# Fitting a nanobody to a DUF4222 protein

The target is a DUF4222 domain-containing protein from Pantoea: MTKETDRLSQALLRRHGIGVRQKRIHFRGRDLLFQLRNARYDVFNGDRCIATVETNNIHDAIKQFKALDTPVEK

The starting binder is this nanobody: EVQLVESGGGLVQPGRSLTLSCAASGFPSRGYVNGWYRQAPGKQRELVAAIYLGATKYADSVKGRFTISRDNAKNSIYLQMNSLRPEDTALYYCAATYPGGGGRVTYWGQGTQVTVSS

Folding the sequences together gives this model.
Amino acid sequence: MTKETDRLSQALLRRHGIGVRQKRIHFRGRDLLFQLRNARYDVFNGDRCIATVETNNIHDAIKQFKALDTPVEK
Amino acid sequence: EVQLVESGGGLVQPGRSLTLSCAASGFPSRGYVNGWYRQAPGKQRELVAAIYLGATKYADSVKGRFTISRDNAKNSIYLQMNSLRPEDTALYYCAATYPGGGGRVTYWGQGTQVTVSS
């Protein structure tokens, strides 16, 4: 593969969510940072790591986190 | 028939370790959020740890000491408890919650007692 082909392949992977280093979302009143580390995401609320997701795909990480992070019902 | 059965509780000294096991039957635990909850006398039941697929979270009071895991082949959920403290004394429950639901637990286990005392 050429250097340009490698760059285009990596850009395509990132468009499909693979290898995205950081992503911020707003979820249930919190601004959360998803940070890629060693093929997994740490999820931060401020300085606190509140969850970890074993995937290198940001779309999968967000989906799994949202399913895990349910509100406490009274 | 759906069941969650906890085991591994006991009386241990502070600083020691225990492993709790939860055997699930009648449903595939992988399809649910699996959690460990605990309730000390006079206190509300609190979430200790939860796992869904590759995602995990922990109560602040147990981070770095407790580890939740799942063995899909055995349809079982585990809680490794290290560096136990008297404050960890409680009845520990295994639970399964429908993912993305309103937070209501779908299935509860019967509980296993953990007592940490000198």

The site comprises a strand, a helix and adjoining loops. The binder's CDR2 loop makes backbone hydrogen bonds with target Thr52 and Glu54 and covers Gln64, Ala67 and Leu68 on the target helix. Binder Asp60, in the framework, forms a salt bridge with target Arg48.

All structures and outcomes here are computed predictions, plausible but untested by experiment. Numbering is sequential along each chain, with no antibody scheme. Every trial mutates the template, meaning the best binder so far.

## The loops facing the helix

Binder Gly100, in CDR3, only grazes target Ala67 and Thr70. Does Gly100Met loosen the binder's hold?

Result: Yes, the predicted hold is reduced. The binder docks differently, and its methionine finds no lasting partner. The loop may need glycine's flexibility here.

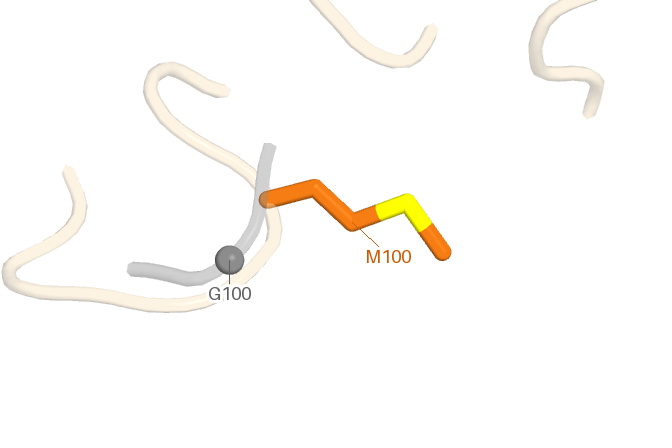
Gly100Met, with the old binder overlaid on the new pose, shows the old side chain in gray and the new in orange, with no target residue (blue in close-ups) near enough to draw. In every panel, a dashed line is a polar contact in that particular model; a bond that most other predictions lack is treated as absent in the text.

Binder Val33 rests on target Leu68, and binder Ala55 on target Val53, Gln64 and Leu68. Which direction does binding move with Val33Leu and Ala55Val?

Result: Sharply downward, in the prediction. No reliable complex emerges. Both mutations add bulk around the same target leucine, so crowding is plausible, though either could be responsible.

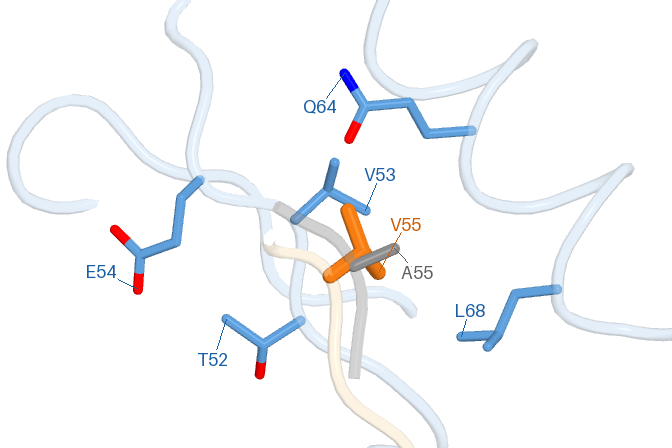
Ala55Val is overlaid on the earlier pose beside target Val53, Gln64 and Leu68.

Binder Gly103 brushes target Thr70 and Pro71. What's the binding verdict on Gly103Lys?

Result: Unfavorable, with weaker predicted binding. In a different pose, the lysine lies against target Thr55, Asp60 and Gln64, and its backbone hydrogen-bonds to that glutamine. Its positive charge may favor this acidic neighborhood at the expense of the original fit.

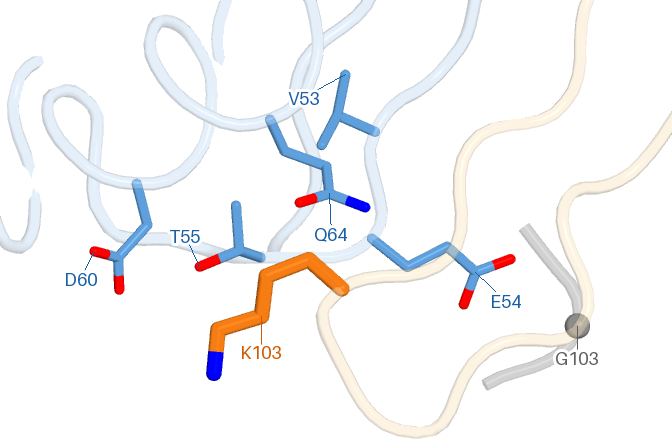
Gly103Lys appears near target Thr55, Asp60 and Gln64, with the old binder overlaid on the new pose.

## The strand edge and its neighbors

Binder Gly54 and Thr56 pair backbones with target Glu54 and Thr52 respectively, and the glycine also bonds to target Gln64. Do Gly54Asp and Thr56Ile reduce the hold?

Result: No, the modelled hold is about the same, so the template stays. The backbone bonds survive. Binder Asp54 adds contact with target Glu54 and a hydrogen bond to target Gln64, which also gains a bond from the backbone of binder Ala55. Repulsion between the new aspartate and target Asp60 may offset these gains.

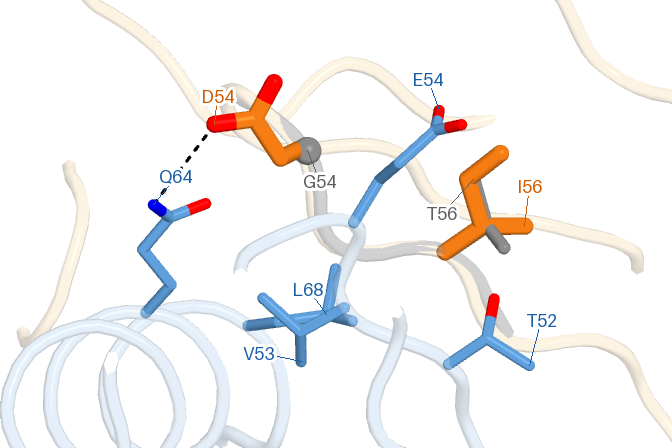
Gly54Asp and Thr56Ile are shown with target Thr52, Glu54 and Gln64.

Binder Tyr52 covers target Gln64, Ala67 and Leu68. Binder Lys57 touches target Ala51 and Leu68, bonds to the latter's backbone and forms a salt bridge with target Asp69, while binder Gly103 skims the target loop. Which way does binding move with Tyr52Phe, Lys57Asn and Gly103Glu?

Result: Far downward, as computed. The binder has no dependable placement. Asparagine cannot keep the salt bridge, and charge may again be unwelcome at binder position 103, but the effects cannot be separated.

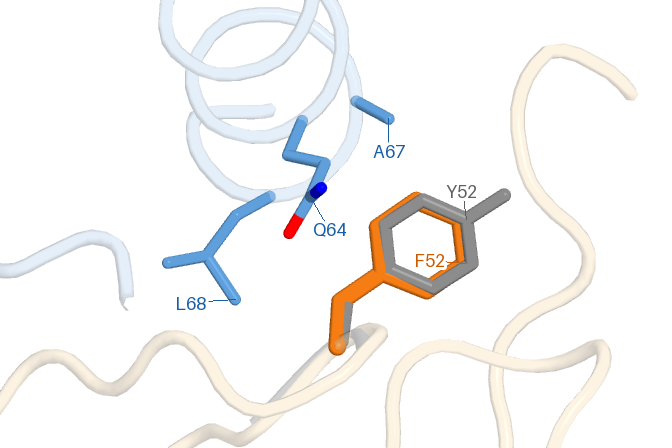
Tyr52Phe is overlaid on the earlier pose beside target Gln64, Ala67 and Leu68.

Binder Ala50 just reaches target Leu68, and binder Arg104 just reaches target Glu73. What's the verdict on Ala50Trp with Arg104Leu?

Result: Unfavorable, with much weaker binding expected. The docking is too uncertain to assign contacts. Tryptophan may not fit alanine's space, or the arginine may matter more than its light contact suggests.

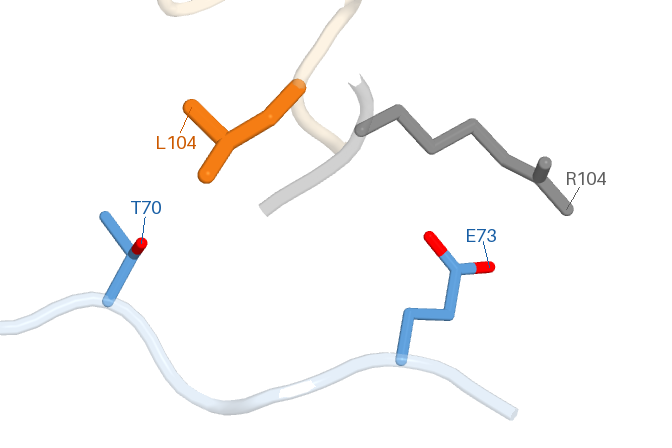
Arg104Leu is overlaid on the earlier pose near target Thr70 and Glu73.

Return to binder Gly54, bonded to target Glu54 and Gln64, and binder Gly103, beside target Thr70 and Pro71. Do Gly54Ser and Gly103Arg weaken the hold?

Result: Yes, the predicted hold is greatly reduced, and no convincing pose remains. Since lysine alone is unfavorable at binder position 103, arginine is the likelier culprit, although the serine is not tested separately.

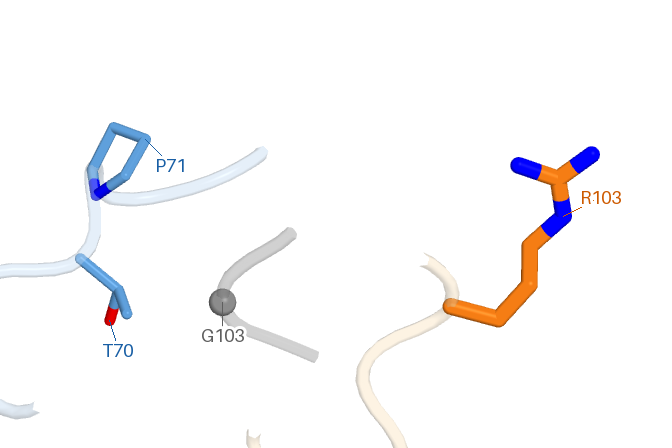
Gly103Arg is overlaid on the earlier pose near target Thr70 and Pro71.

Binder Tyr52 still lies on the target helix, with binder Gly54 and Thr56 bonded along the strand edge. Which direction does binding take with Tyr52Phe, Gly54Thr and Thr56Val?

Result: Upward, in the prediction, and all three mutations enter the template. Binder Phe52 and Val56 preserve the earlier contacts. Binder Thr54 keeps its backbone bonds, nestles against target Glu54, and adds hydrogen bonds to that residue's backbone and to target Gln64. The backbone of binder Ala55 also bonds to this glutamine. Threonine's uncharged hydroxyl may supply polar contacts without aspartate's repulsion, but the gain belongs to the trio.

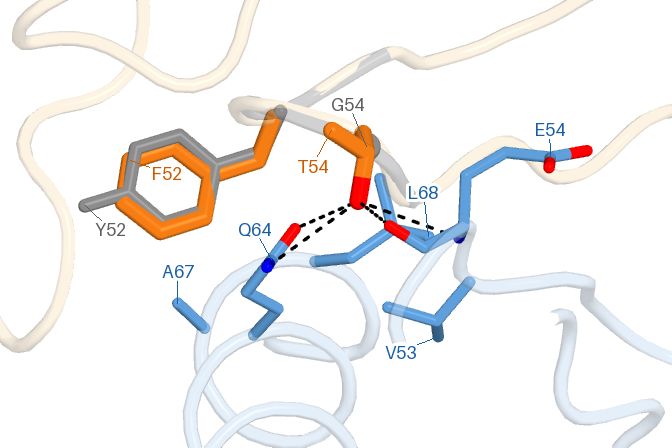
Gly54Thr and Tyr52Phe are shown with target Glu54, Gln64, Ala67 and Leu68.

## The helix face and the terminal loop

Binder Phe52 and Ala55 now share target Gln64 and Leu68, while binder Gly103 skims target residues Thr70 through Glu73. What's the verdict on Phe52Tyr, Ala55Val and Gly103Pro?

Result: Unfavorable, with far weaker computed binding. The pose shifts, none of the three keeps a stable contact, and binder Lys57 loses target Ala51 and its bond to target Leu68. Tyrosine fits in the starting design, so suspicion falls on valine's bulk or proline's rigidity.

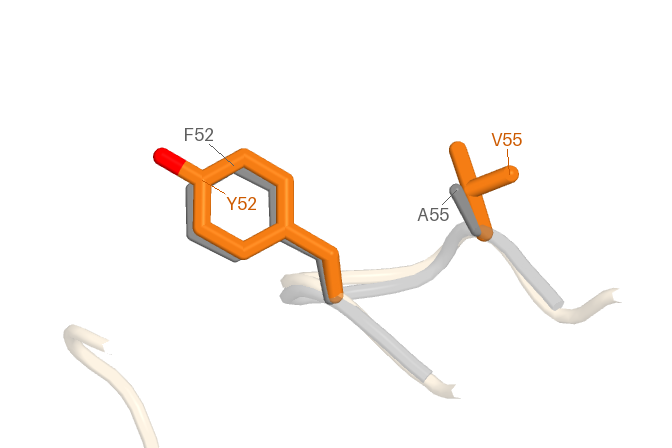
Ala55Val and Phe52Tyr appear with the old binder overlaid on the new pose and no target residue within drawing range.

Start again from binder Phe52 on the helix and Gly103 at the fringe of the target loop. Do Phe52Tyr and Gly103Met reduce the hold?

Result: No, the predicted hold becomes firmer, and the template takes both. Binder Tyr52 covers the same helix residues as phenylalanine. Binder Met103 leans on target Pro71 and pairs backbones with target Glu73. A flexible, nonpolar chain plausibly suits the proline ring, though the tyrosine may contribute too.

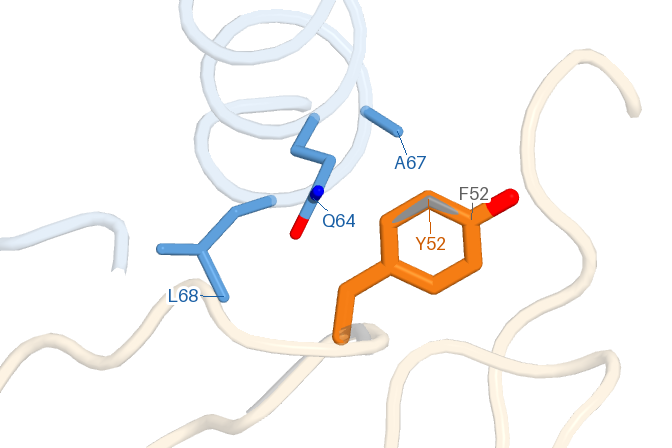
Phe52Tyr is shown against target Gln64, Ala67 and Leu68.

Binder Ile51 and Gly102 make only glancing contact, with target Leu68 and Thr70 respectively. Where does binding go with Ile51Trp and Gly102Ser?

Result: Steeply downward, as modelled. The binder sits differently, its tryptophan without a consistent partner and its serine grazing target Glu54. The original residues may matter mainly by maintaining loop shape.

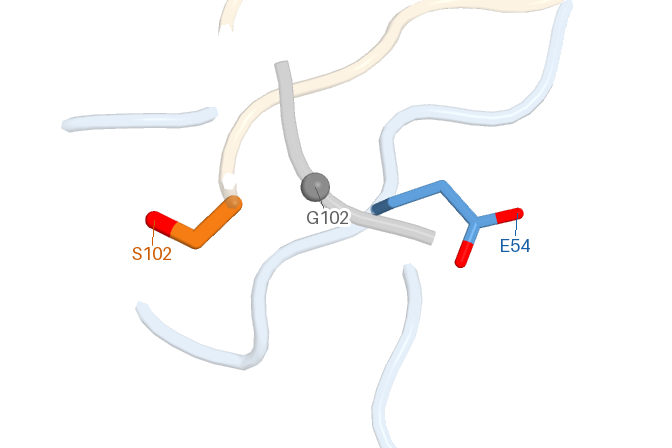
Gly102Ser appears near target Glu54, with the old binder overlaid on the new pose.

Binder Leu53 rests against target Gln64. What's the binding verdict on Leu53Glu?

Result: Favorable, with stronger predicted binding, so Glu53 joins the template. It retains the glutamine contact but lies near the like charge of target Asp60. Elsewhere, binder Pro99 gains contact with target Ala67, while binder Lys57 loses its salt bridge to target Asp69. These mixed changes do not clearly explain the improvement.

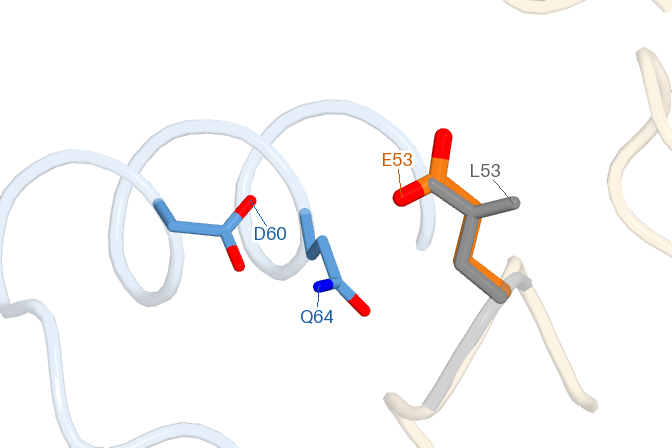
Leu53Glu is shown with target Asp60 and Gln64.

## Both flanks of the site

Binder Thr54 bonds to target Glu54 and Gln64, binder Val56 bonds to target Thr52, and binder Arg104 now lies against target Thr70 and Pro71. Do Thr54Gly, Val56Thr and Arg104Tyr loosen the hold?

Result: Yes, the computed hold is far weaker, with no trustworthy pose. Glycine gives up the hydroxyl's bonds, yet the starting binder docks with Gly54 and Thr56, so replacing the arginine probably contributes.

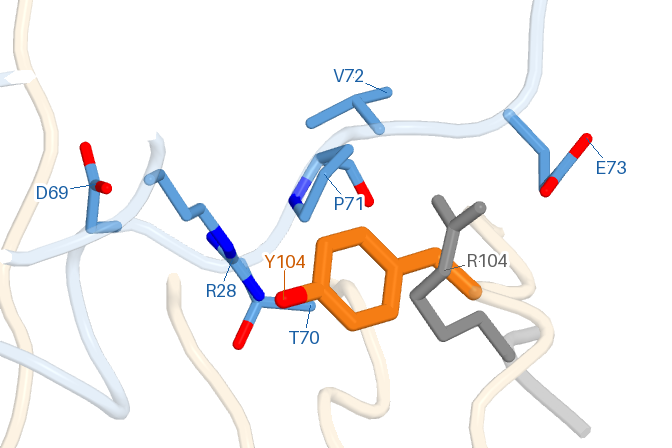
Arg104Tyr is overlaid on the earlier pose near target Arg28, Thr70, Pro71 and Glu73.

Binder Val33 and Lys57 both touch target Leu68, the lysine also reaching target Ala51. Binder Thr106 meets target Val72 and bonds to the backbone of target Glu73. Which direction does binding move with Val33Leu, Lys57Val and Thr106Leu?

Result: Far downward, in the prediction, and the placement becomes uncertain. Leucine cannot reproduce threonine's side-chain hydrogen bond, and the other mutations may spoil the fit around target Leu68.

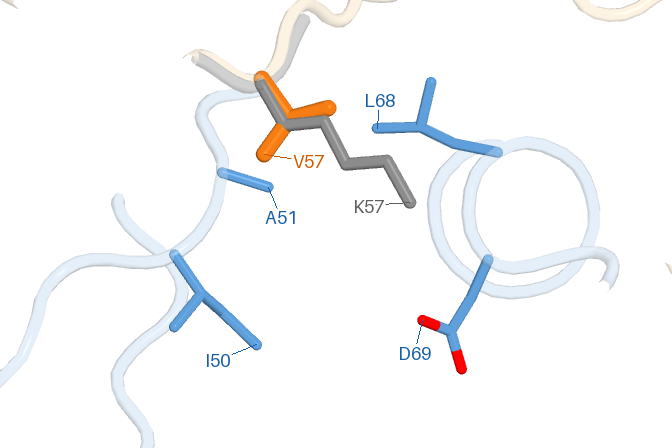
Lys57Val is overlaid on the earlier pose beside target Ala51, Leu68 and Asp69.

Binder Thr54 holds target Glu54 and Gln64 on one flank, and binder Arg104 meets target Thr70 and Pro71 on the other. What's the verdict on Thr54Gly with Arg104Pro?

Result: Unfavorable, with much weaker binding expected. The pose shifts and binder Gly54 loses its footing, while binder Pro104 contacts target Glu54 and pairs with its backbone. Loosening one loop while stiffening the other may upset the alignment.

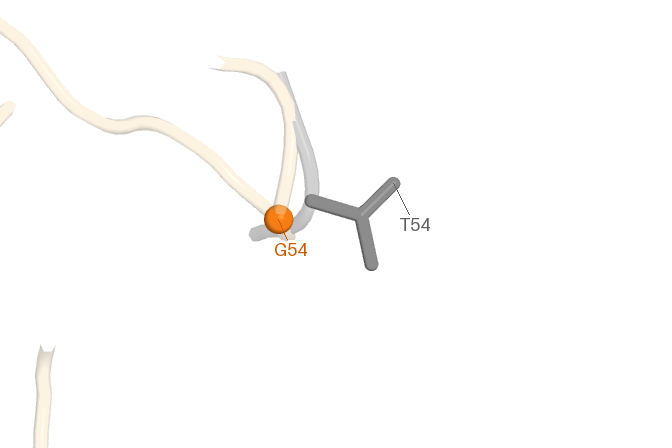
Thr54Gly appears with the old binder overlaid on the new pose and no target residue near enough to draw.

Binder Glu53 and Ala55 share target Gln64, while binder Ala55 and Lys57 span the target's strand and its Leu68. Do Glu53Ser, Ala55Phe and Lys57Leu reduce the hold?

Result: Yes, the predicted hold drops greatly, and no reliable complex forms. Phenylalanine probably overfills the alanine's niche, consistent with both valine trials there, although none changes that position alone.

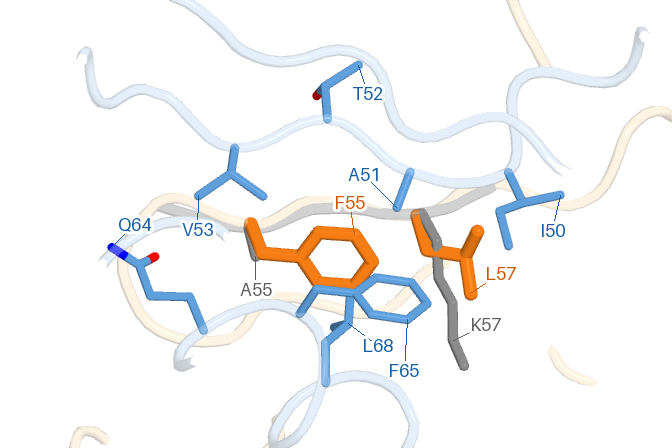
Ala55Phe and Lys57Leu are overlaid on the earlier pose among target Ala51, Val53, Gln64, Phe65 and Leu68.

## The whole interface

The best design carries Leu53Glu, Gly54Thr, Thr56Val and Gly103Met. Its interface is confidently modelled, and it is predicted to bind far better than the start.

Its sequence is: EVQLVESGGGLVQPGRSLTLSCAASGFPSRGYVNGWYRQAPGKQRELVAAIYETAVKYADSVKGRFTISRDNAKNSIYLQMNSLRPEDTALYYCAATYPGGGMRVTYWGQGTQVTVSS

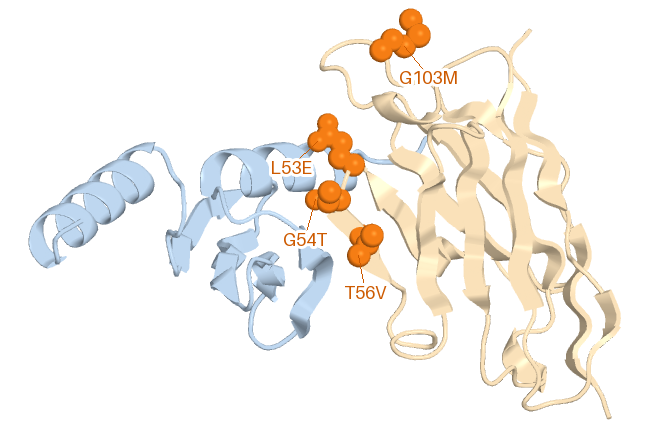
The final complex shows the target in pale blue, the binder in pale orange and the side chains that differ from the start as orange spheres.

What, then, does this target want? The predictions favor a CDR2 that pairs backbones with target Thr52 and Glu54 while covering target Gln64, Ala67 and Leu68. On the binder, that means an aromatic ring at 52, threonine's neutral hydroxyl at 54, a small alanine at 55 and an intact backbone bond at 56, where valine serves. Glutamate outranks leucine at 53, the only gain traced to a single mutation. Binder Val33 and Lys57 flank target Leu68, and binder Asp60 pairs with target Arg48.

Along the target's terminal loop, the predictions favor binder Arg104 against target Thr70 and Pro71, with binder Tyr37, Thr106 and Trp108 around target Val72. Uncharged methionine appears to suit binder position 103, though it is not among the final design's main contacts.

They disfavor methionine at binder position 100 and lysine at 103. Less certainly, because these mutations come in groups, they argue against extra bulk at 33, 50, 51 or 55, other charges or proline at 103, and replacing binder Lys57 or Arg104.